# Mutations in a minibinder against an Actinomycetes helix-turn-helix protein

The target is a helix-turn-helix protein from Actinomycetes, or possibly one domain of it.

Target sequence: MNEQTGRPVLIFDAVAFDAAVKERGYETQADKAGFLGVSRASYSKVTRGLEQPSPKFIAAVLIKLSDPDSPDSLNRFFKAEIR

Starting binder sequence: GNLTFDADAITARARELDLEEGVNIFVEELDKFDGSDDEADYLQGIALLQVLHNFIVEKKKEIEANQ

Structure prediction before any mutation:
């Protein structure tokens, strides 16, 4: 498996996000993009790893899903990886 | 990298606003780092995201306590 050395990047954990919003009734790509207030195209690219999540994307996830009783939302939905 | 941020100043400005407006203060600063390909600037952006996350959690606790 090829390993890249370089800078850390944030990777959106779409599996964790899907699980969190499925119980709220958001299952389609259009529903999930709408929930975050982002375009469907942007949501698709970020979940497919074609784009890194923008600050607006990350902020939207944190605003919608951060819970004072479960404070680790940034680490739950975004992982820092070395590329 | 030559981009920096002042976490205390940004947070102080954001605290005077409601949740969404306060988050916009952070997003505007984060956009400066998103436009750079410099590795050090990217790491500064990640640090600012952690400050943003703490702000959101704190603000939601404050809102919950007042309702």
């Amino acid at each position: 498996m090829n390993e890249q050395t370089g800078r850390p990047v944030l990777i959106f954990d779409a599996v964790a996000f899907d699980a969190a919003v499925k119980e709220r009734g958001y299952e389609t790509q259009a529903d999930k993009a709408g929930f975050l207030g982002v375009s469907r195209a942007s949501y698709s690219k970020v979940t497919r790893g074609l784009e890194q999540p923008s600050p607006k994307f990350i902020a939207a996830v944190l605003i919608k899903l951060s819970d004072p009783d479960s404070p680790d939302s940034l680490n739950r939905f975004f992982k820092a990886e070395i590329r | 990298g030559n981009l920096t941020f002042d976490a205390d100043a940004i947070t102080a400005r954001a605290r005077e606003l409601d949740l969404e407006e306060g988050v916009n203060i952070f997003v505007e600063e984060l956009d400066k780092f998103d436009g750079s390909d410099d590795e050090a600037d990217y790491l500064q952006g990640i640090a600012l995201l952690q400050v943003l996350h703490n702000f959101i959690v704190e603000k939601k606790k404050e809102i919950e306590a007042n309702q």

All structures and binding changes described here are computational predictions, not experimental observations.

## Trial 1: p.Asp38Arg + p.Ile56Met

Q: What happens when the starting binder takes arginine at loop position 38 and methionine at position 56 in helix 3?

A: The pair is predicted to weaken binding greatly. Originally, Asp38 grazes target Arg7 and Ile56 rests against target Leu62, but the variant cannot be placed reliably. Charge repulsion near Arg7 or the loss of isoleucine's branched shape could be responsible. The start remains the parent sequence, the best design so far, on which the next trial builds.

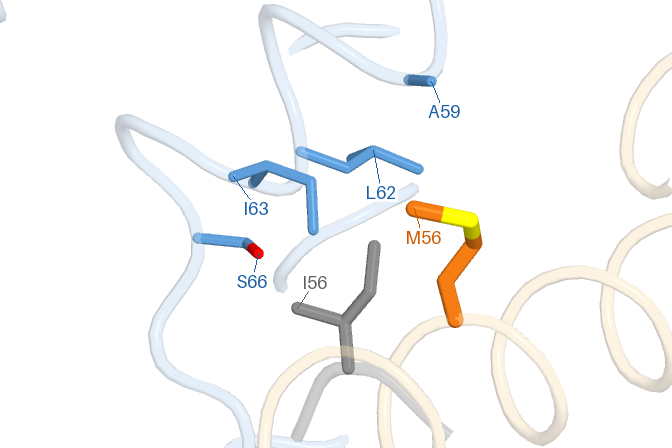
The p.Ile56Met site, with the old side chain gray, the new one orange, and target Ala59, Leu62, Ile63 and Ser66 blue. Throughout, dashed lines are the polar contacts of just the one model drawn; the description keeps to bonds found in a majority of the models.

## Trial 2: p.Asp37Leu + p.Ile56Thr

Q: How does the binder fare with threonine at position 56 and leucine at loop position 37?

A: The combination is predicted to be deleterious and is dropped. The parent's Asp37 only brushes target Arg7, and the variant has no dependable binding geometry. Threonine is branched like isoleucine but smaller and more polar, so it may cover target Leu62 poorly, although its effect is not isolated.

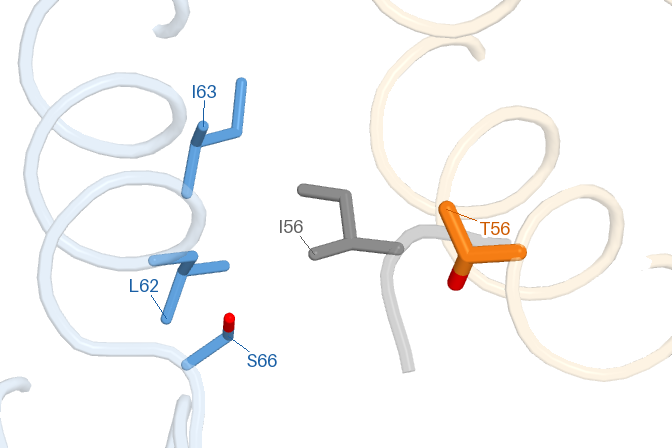
The p.Ile56Thr site with target Leu62, Ile63 and Ser66.

## Trial 3: p.Glu64Arg

Q: What does reversing a charge near the end of binder helix 3 do?

A: It is predicted to strengthen binding greatly. Glu64 holds a negative charge close to target Asp69, whereas Arg64 forms a salt bridge with that loop residue. Binder Lys60 also gains a hydrogen bond to target Ser66. Turning repulsion into attraction is the likely explanation, and this variant becomes the parent sequence.

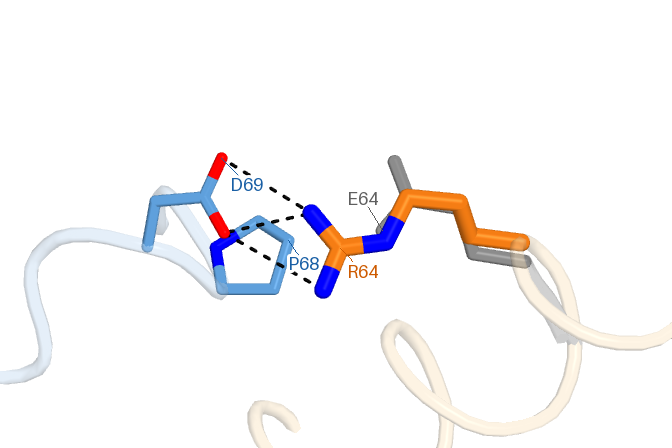
The p.Glu64Arg site with target Pro68 and Asp69.

## Trial 4: p.Leu52Tyr

Q: How does an aromatic ring suit position 52 in binder helix 3?

A: It is predicted to be strongly deleterious, so Leu52 stays. Leucine scarcely reaches target Ala59, while tyrosine packs against it. Binder Val57 gains contact with target Pro71, but binder Tyr42 leaves target Arg7 and Lys60 loses its new hydrogen bond. The bulkier ring may disturb how the whole helix sits.

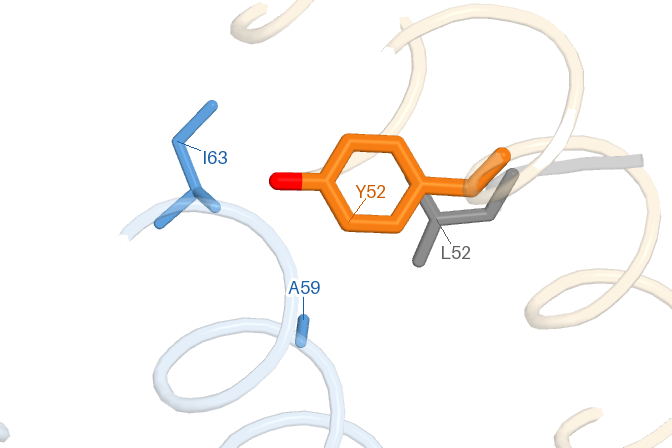
The p.Leu52Tyr site with target Ala59 and Ile63.

## Trial 5: p.Lys60Arg

Q: What follows from exchanging one positive side chain for another in binder helix 3?

A: Binding is predicted to weaken, and Lys60 is retained. Both residues hydrogen-bond to the backbone of target Ile63 and Ser66 and touch Pro68; arginine also reaches target Asp67. Binder Leu49 and Leu52 gain packing, but binder His53 loses target Leu62 and Ser73. Accommodating arginine's broader tip may cost more than it adds.

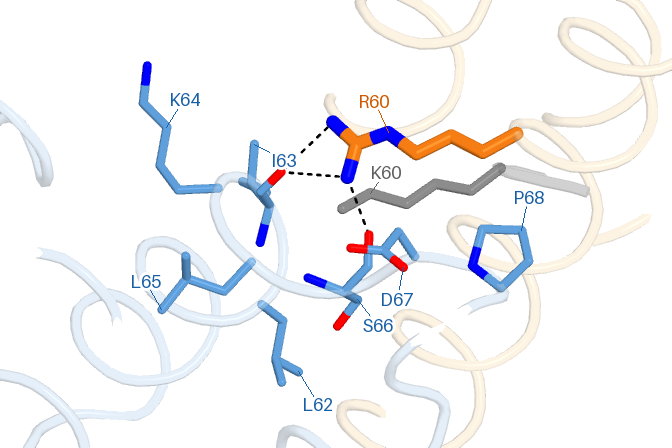
The p.Lys60Arg site with target residues Leu62 through Pro68.

## Trial 6: p.Val27Glu + p.Lys61Arg + p.Arg64Leu

Q: What if binder helix 2 takes glutamate at 27 while helix 3 takes arginine at 61 and leucine at 64?

A: Together they are predicted to weaken binding sharply, and none is kept. Val27 lightly touches target Pro55, Lys56 and Ala59, while Glu27 settles on Ala59. Arg61 preserves lysine's contact with target Pro68. Leu64 gives up the salt bridge to target Asp69 and finds no steady partner, a plausible cost, though the other mutations may contribute.

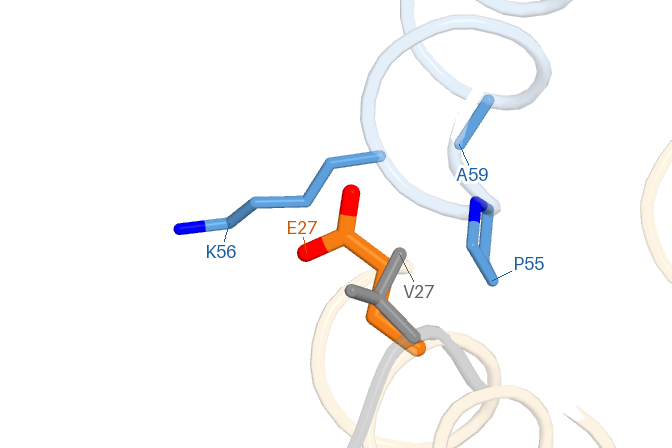
The p.Val27Glu site with target Pro55, Lys56 and Ala59.

## Trial 7: p.Ile56His

Q: What is the effect of histidine alone at binder position 56?

A: It is predicted to be highly deleterious and is discarded. Ile56 lies against target Leu62 and Ile63, but histidine keeps only Ile63. The binder shifts: its Asp31 and Asp34 engage target Lys56, while its Tyr42 loses a hydrogen bond to the backbone of target Pro8. A flat, polar ring appears to fit this aliphatic patch poorly.

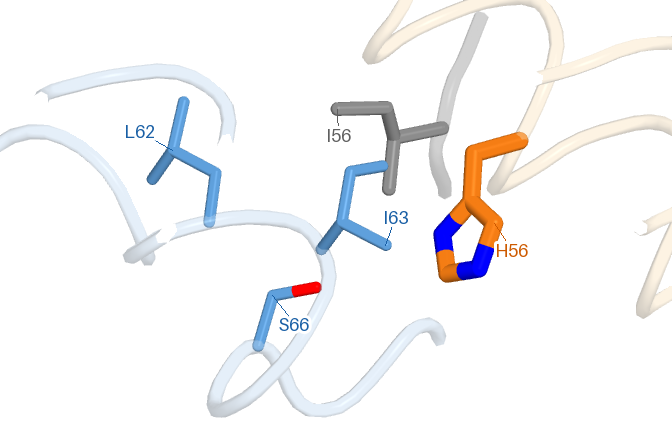
The p.Ile56His site with target Leu62, Ile63 and Ser66.

## Trial 8: p.Asp31Tyr + p.His53Trp + p.Arg64Met

Q: How does the binder respond to tyrosine in helix 2 together with tryptophan and methionine in helix 3?

A: Binding is predicted to weaken greatly, leaving the parent sequence unchanged. Tyr31 rests on target Pro55, which Asp31 only skims. Trp53 keeps histidine's contacts with target Leu62, Asp72 and Ser73 but loses Leu74. Met64 touches target Pro68 instead of pairing with Asp69. Either loss could matter, and tyrosine's own effect is unknown.

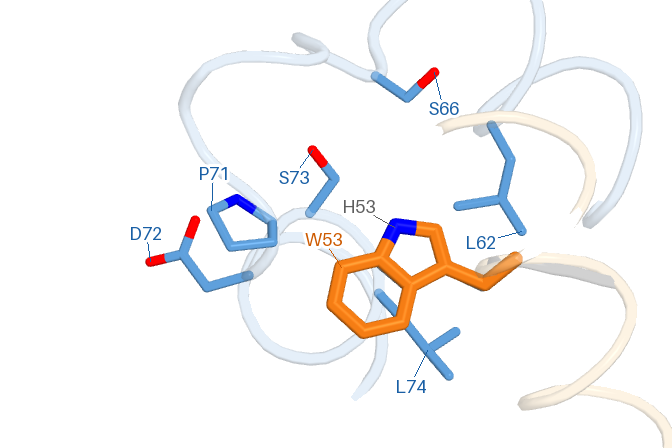
The p.His53Trp site with target Leu62, Ser66 and Pro71 through Leu74.

## Trial 9: p.Tyr42His + p.Ile56Asn

Q: What do histidine at 42 and asparagine at 56 do to binder helix 3?

A: They are predicted to be strongly deleterious and are not adopted. Tyr42 lies along target strand residues Arg7 to Val9, hydrogen-bonding to the backbone of Pro8 and Leu10; histidine loses Val9 and Leu10. Asn56 trades packing against target Leu62 and Ile63 for hydrogen bonds to Ser66 and the Leu62 backbone. These new bonds apparently cannot offset the combined losses.

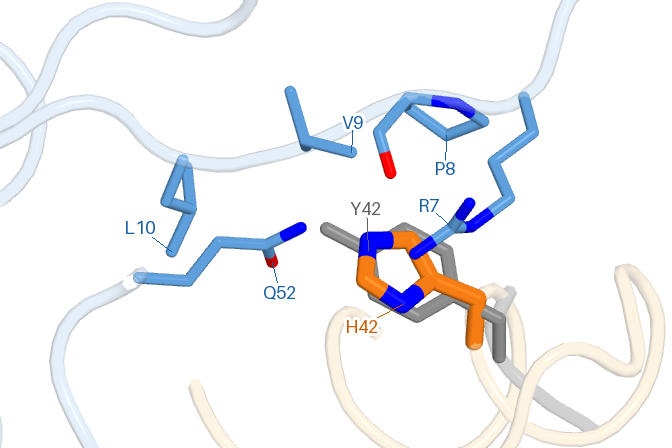
The p.Tyr42His site with target Arg7 through Leu10 and Gln52.

## Trial 10: p.Leu43Lys + p.Lys61Glu

Q: What comes of adding a charge at 43 and reversing one at 61 in binder helix 3?

A: The pair is predicted to be roughly neutral, so the parent sequence stands. Lys43 loses leucine's contact with target Pro8, while Glu61 touches target Pro68 as lysine does. Target Arg7 gains a salt bridge to binder Asp37 but loses packing with binder Glu39 and Tyr42. The gains and losses may cancel.

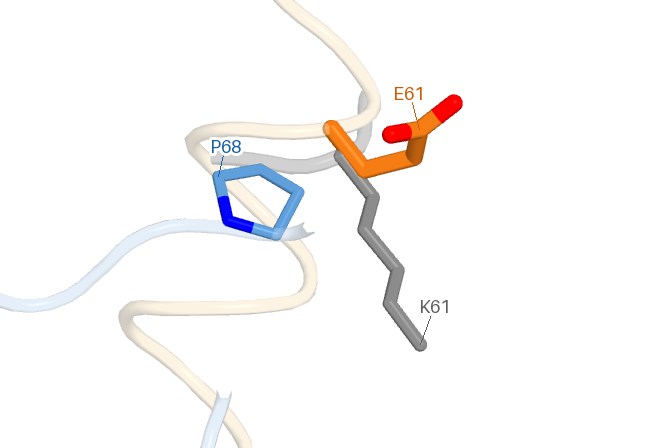
The p.Lys61Glu site with target Pro68.

## Trial 11: p.Leu30Arg

Q: How does arginine compare with leucine at position 30 in binder helix 2?

A: It is predicted to leave binding about the same and is not carried forward. Both side chains lean on target Pro55, suggesting that arginine's hydrocarbon stem can stand in for leucine.

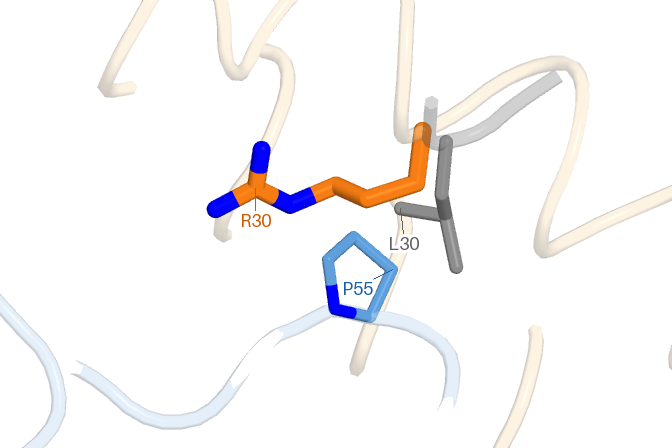
The p.Leu30Arg site with target Pro55.

## Trial 12: p.Asp37Ala + p.Ile56Phe

Q: What happens with alanine at binder loop position 37 and phenylalanine at 56?

A: This pair is predicted to weaken binding severely and is set aside. The variant has no reliable placement. In the parent sequence, Asp37 lacks a steady partner while Ile56 covers target Leu62 and Ile63. Position 56 is therefore the likelier cause, which would mean that shape matters there as well as hydrophobicity.

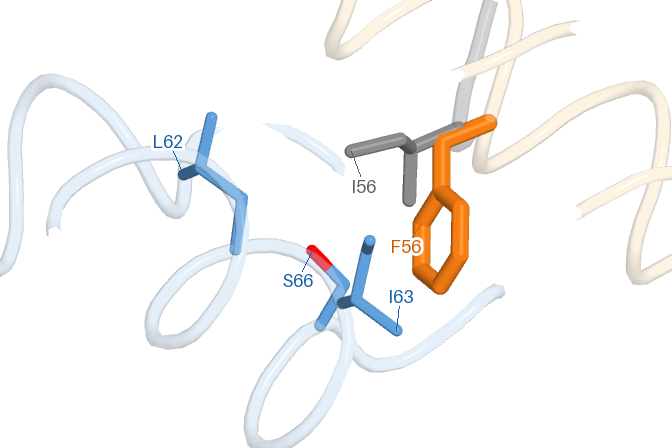
The p.Ile56Phe site with target Leu62, Ile63 and Ser66.

## Trial 13: p.Leu49Met + p.Gln50Leu + p.Leu52Glu

Q: What results from changing these neighbors in the middle of binder helix 3?

A: The set is predicted to be highly deleterious and is rejected. In the parent sequence, Leu49 sits against target Ile58, while Gln50 and Leu52 graze target Leu74 and Ala59, respectively. A charge at 52 might be costly beside this nonpolar surface, but the variant's placement is too uncertain for contacts to explain the result.

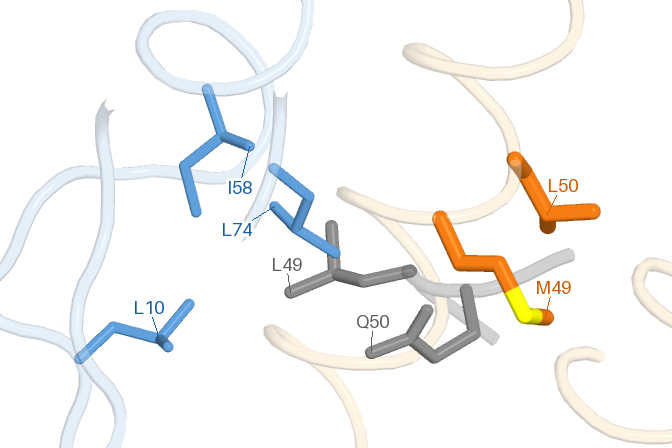
The p.Leu49Met + p.Gln50Leu sites, with the variant laid onto the earlier design's pose, beside target Leu10, Ile58 and Leu74.

## Trial 14: p.Asp34Phe + p.Val57Leu

Q: How do larger nonpolar residues at 34 in binder helix 2 and 57 in helix 3 fare?

A: They are predicted to strengthen binding, and both join the parent sequence. Phe34 keeps aspartate's contact with target Pro55 and adds Leu10. Where Val57 only brushes target Pro68, Leu57 packs against target Ser66 and Pro71. Binder Arg64 also gains a salt bridge to target Asp67. Fuller nonpolar coverage probably helps, although neither mutation can be credited alone.

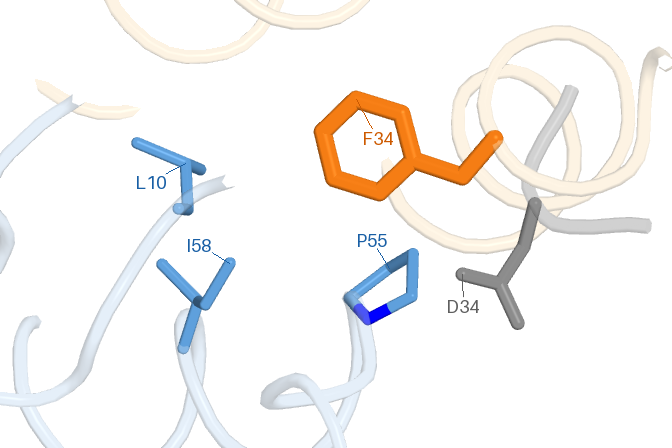
The p.Asp34Phe site with target Leu10, Pro55 and Ile58.

## Trial 15: p.Leu30Tyr

Q: What does tyrosine do at binder position 30, one helical turn from Phe34?

A: It is predicted to be deleterious, so Leu30 remains. Tyrosine retains leucine's contact with target Pro55 and adds Ile58. However, binder Phe34 leaves target Leu10 for Gln52, Pro53 and Ser54, and binder Leu43 loses target Pro8. Since flexible arginine is tolerated in an earlier parent, the problem may be competition between the rigid rings.

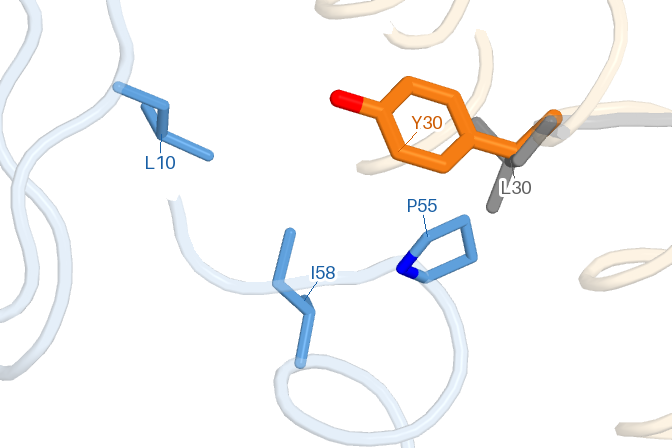
The p.Leu30Tyr site with target Leu10, Pro55 and Ile58.

## Trial 16: p.Val23Ala + p.Asp31Tyr + p.Glu39Pro

Q: What if alanine and tyrosine enter binder helix 2, with proline at the start of helix 3?

A: The combination is predicted to be beneficial and becomes the parent sequence. Ala23 retains little of valine's contact with target Ile63. Tyr31 covers target Ser54 and Pro55, where aspartate hardly reaches Pro55, and Pro39 touches target Arg7 as glutamate does. Tyrosine's packing may help, and proline often suits a helix's first turn. No mutation is isolated, however, and Tyr31 also appears in the unfavorable combination of trial 8.

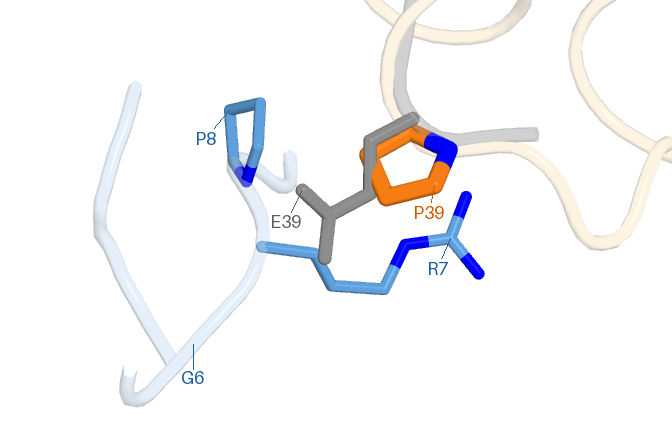
The p.Glu39Pro site with target Gly6, Arg7 and Pro8.

## Trial 17: p.Leu30Ile

Q: What is the effect of moving the side-chain branch at binder position 30?

A: The mutation is predicted to be essentially neutral, and Leu30 is kept. Both isomers rest against target Pro55, which seems to accept either shape. Elsewhere, binder Leu52 gains target Ala59 while binder Leu49 loses target Leu74.

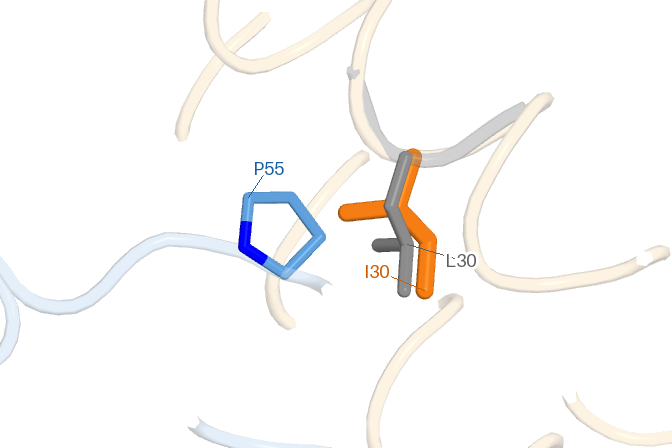
The p.Leu30Ile site with target Pro55.

## The resulting design

The best design overall comes from trial 16 and carries p.Val23Ala + p.Asp31Tyr + p.Asp34Phe + p.Glu39Pro + p.Val57Leu + p.Glu64Arg. Together these mutations are predicted to strengthen binding greatly over the start, and the interface is modelled with confidence.

Final binder sequence: GNLTFDADAITARARELDLEEGANIFVEELYKFFGSDDPADYLQGIALLQVLHNFILEKKKEIRANQ

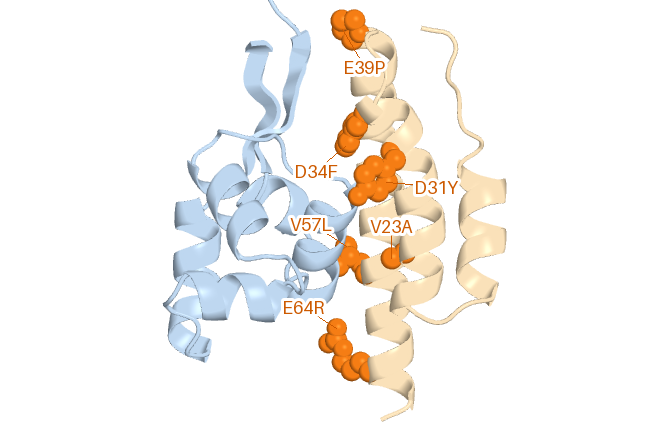
The whole final complex, with the target pale blue, the binder pale orange and side chains that differ from the start as orange spheres.

## What this target wants from a binder

The predictions favor an interface carried mainly by binder helix 3. The clearest preferences are arginine at 64, opposite target Asp69, and isoleucine at 56, against target Leu62 and Ile63. Lysine is preferred to arginine at 60, where it bonds to the target backbone. Binder Tyr42 on the target strand, Leu49 on target Ile58, and His53 against target Leu62 and Leu74 also seem worth preserving, though each is changed only in combination.

Binder helix 2 supplies nonpolar cover around target Pro55 through Leu30, Tyr31 and Phe34. These aromatic residues are favored as parts of combinations, as is Leu57 in helix 3, against target Pro71. Binder position 30 tolerates isoleucine or arginine in the backgrounds tried.

The predictions argue against a negative charge at binder position 64, against giving up its salt bridge, and against replacing Ile56, since every variant that replaces it fares worse. They also disfavor tyrosine at 52, or at 30 beside Phe34, where extra local packing comes with lost contacts elsewhere.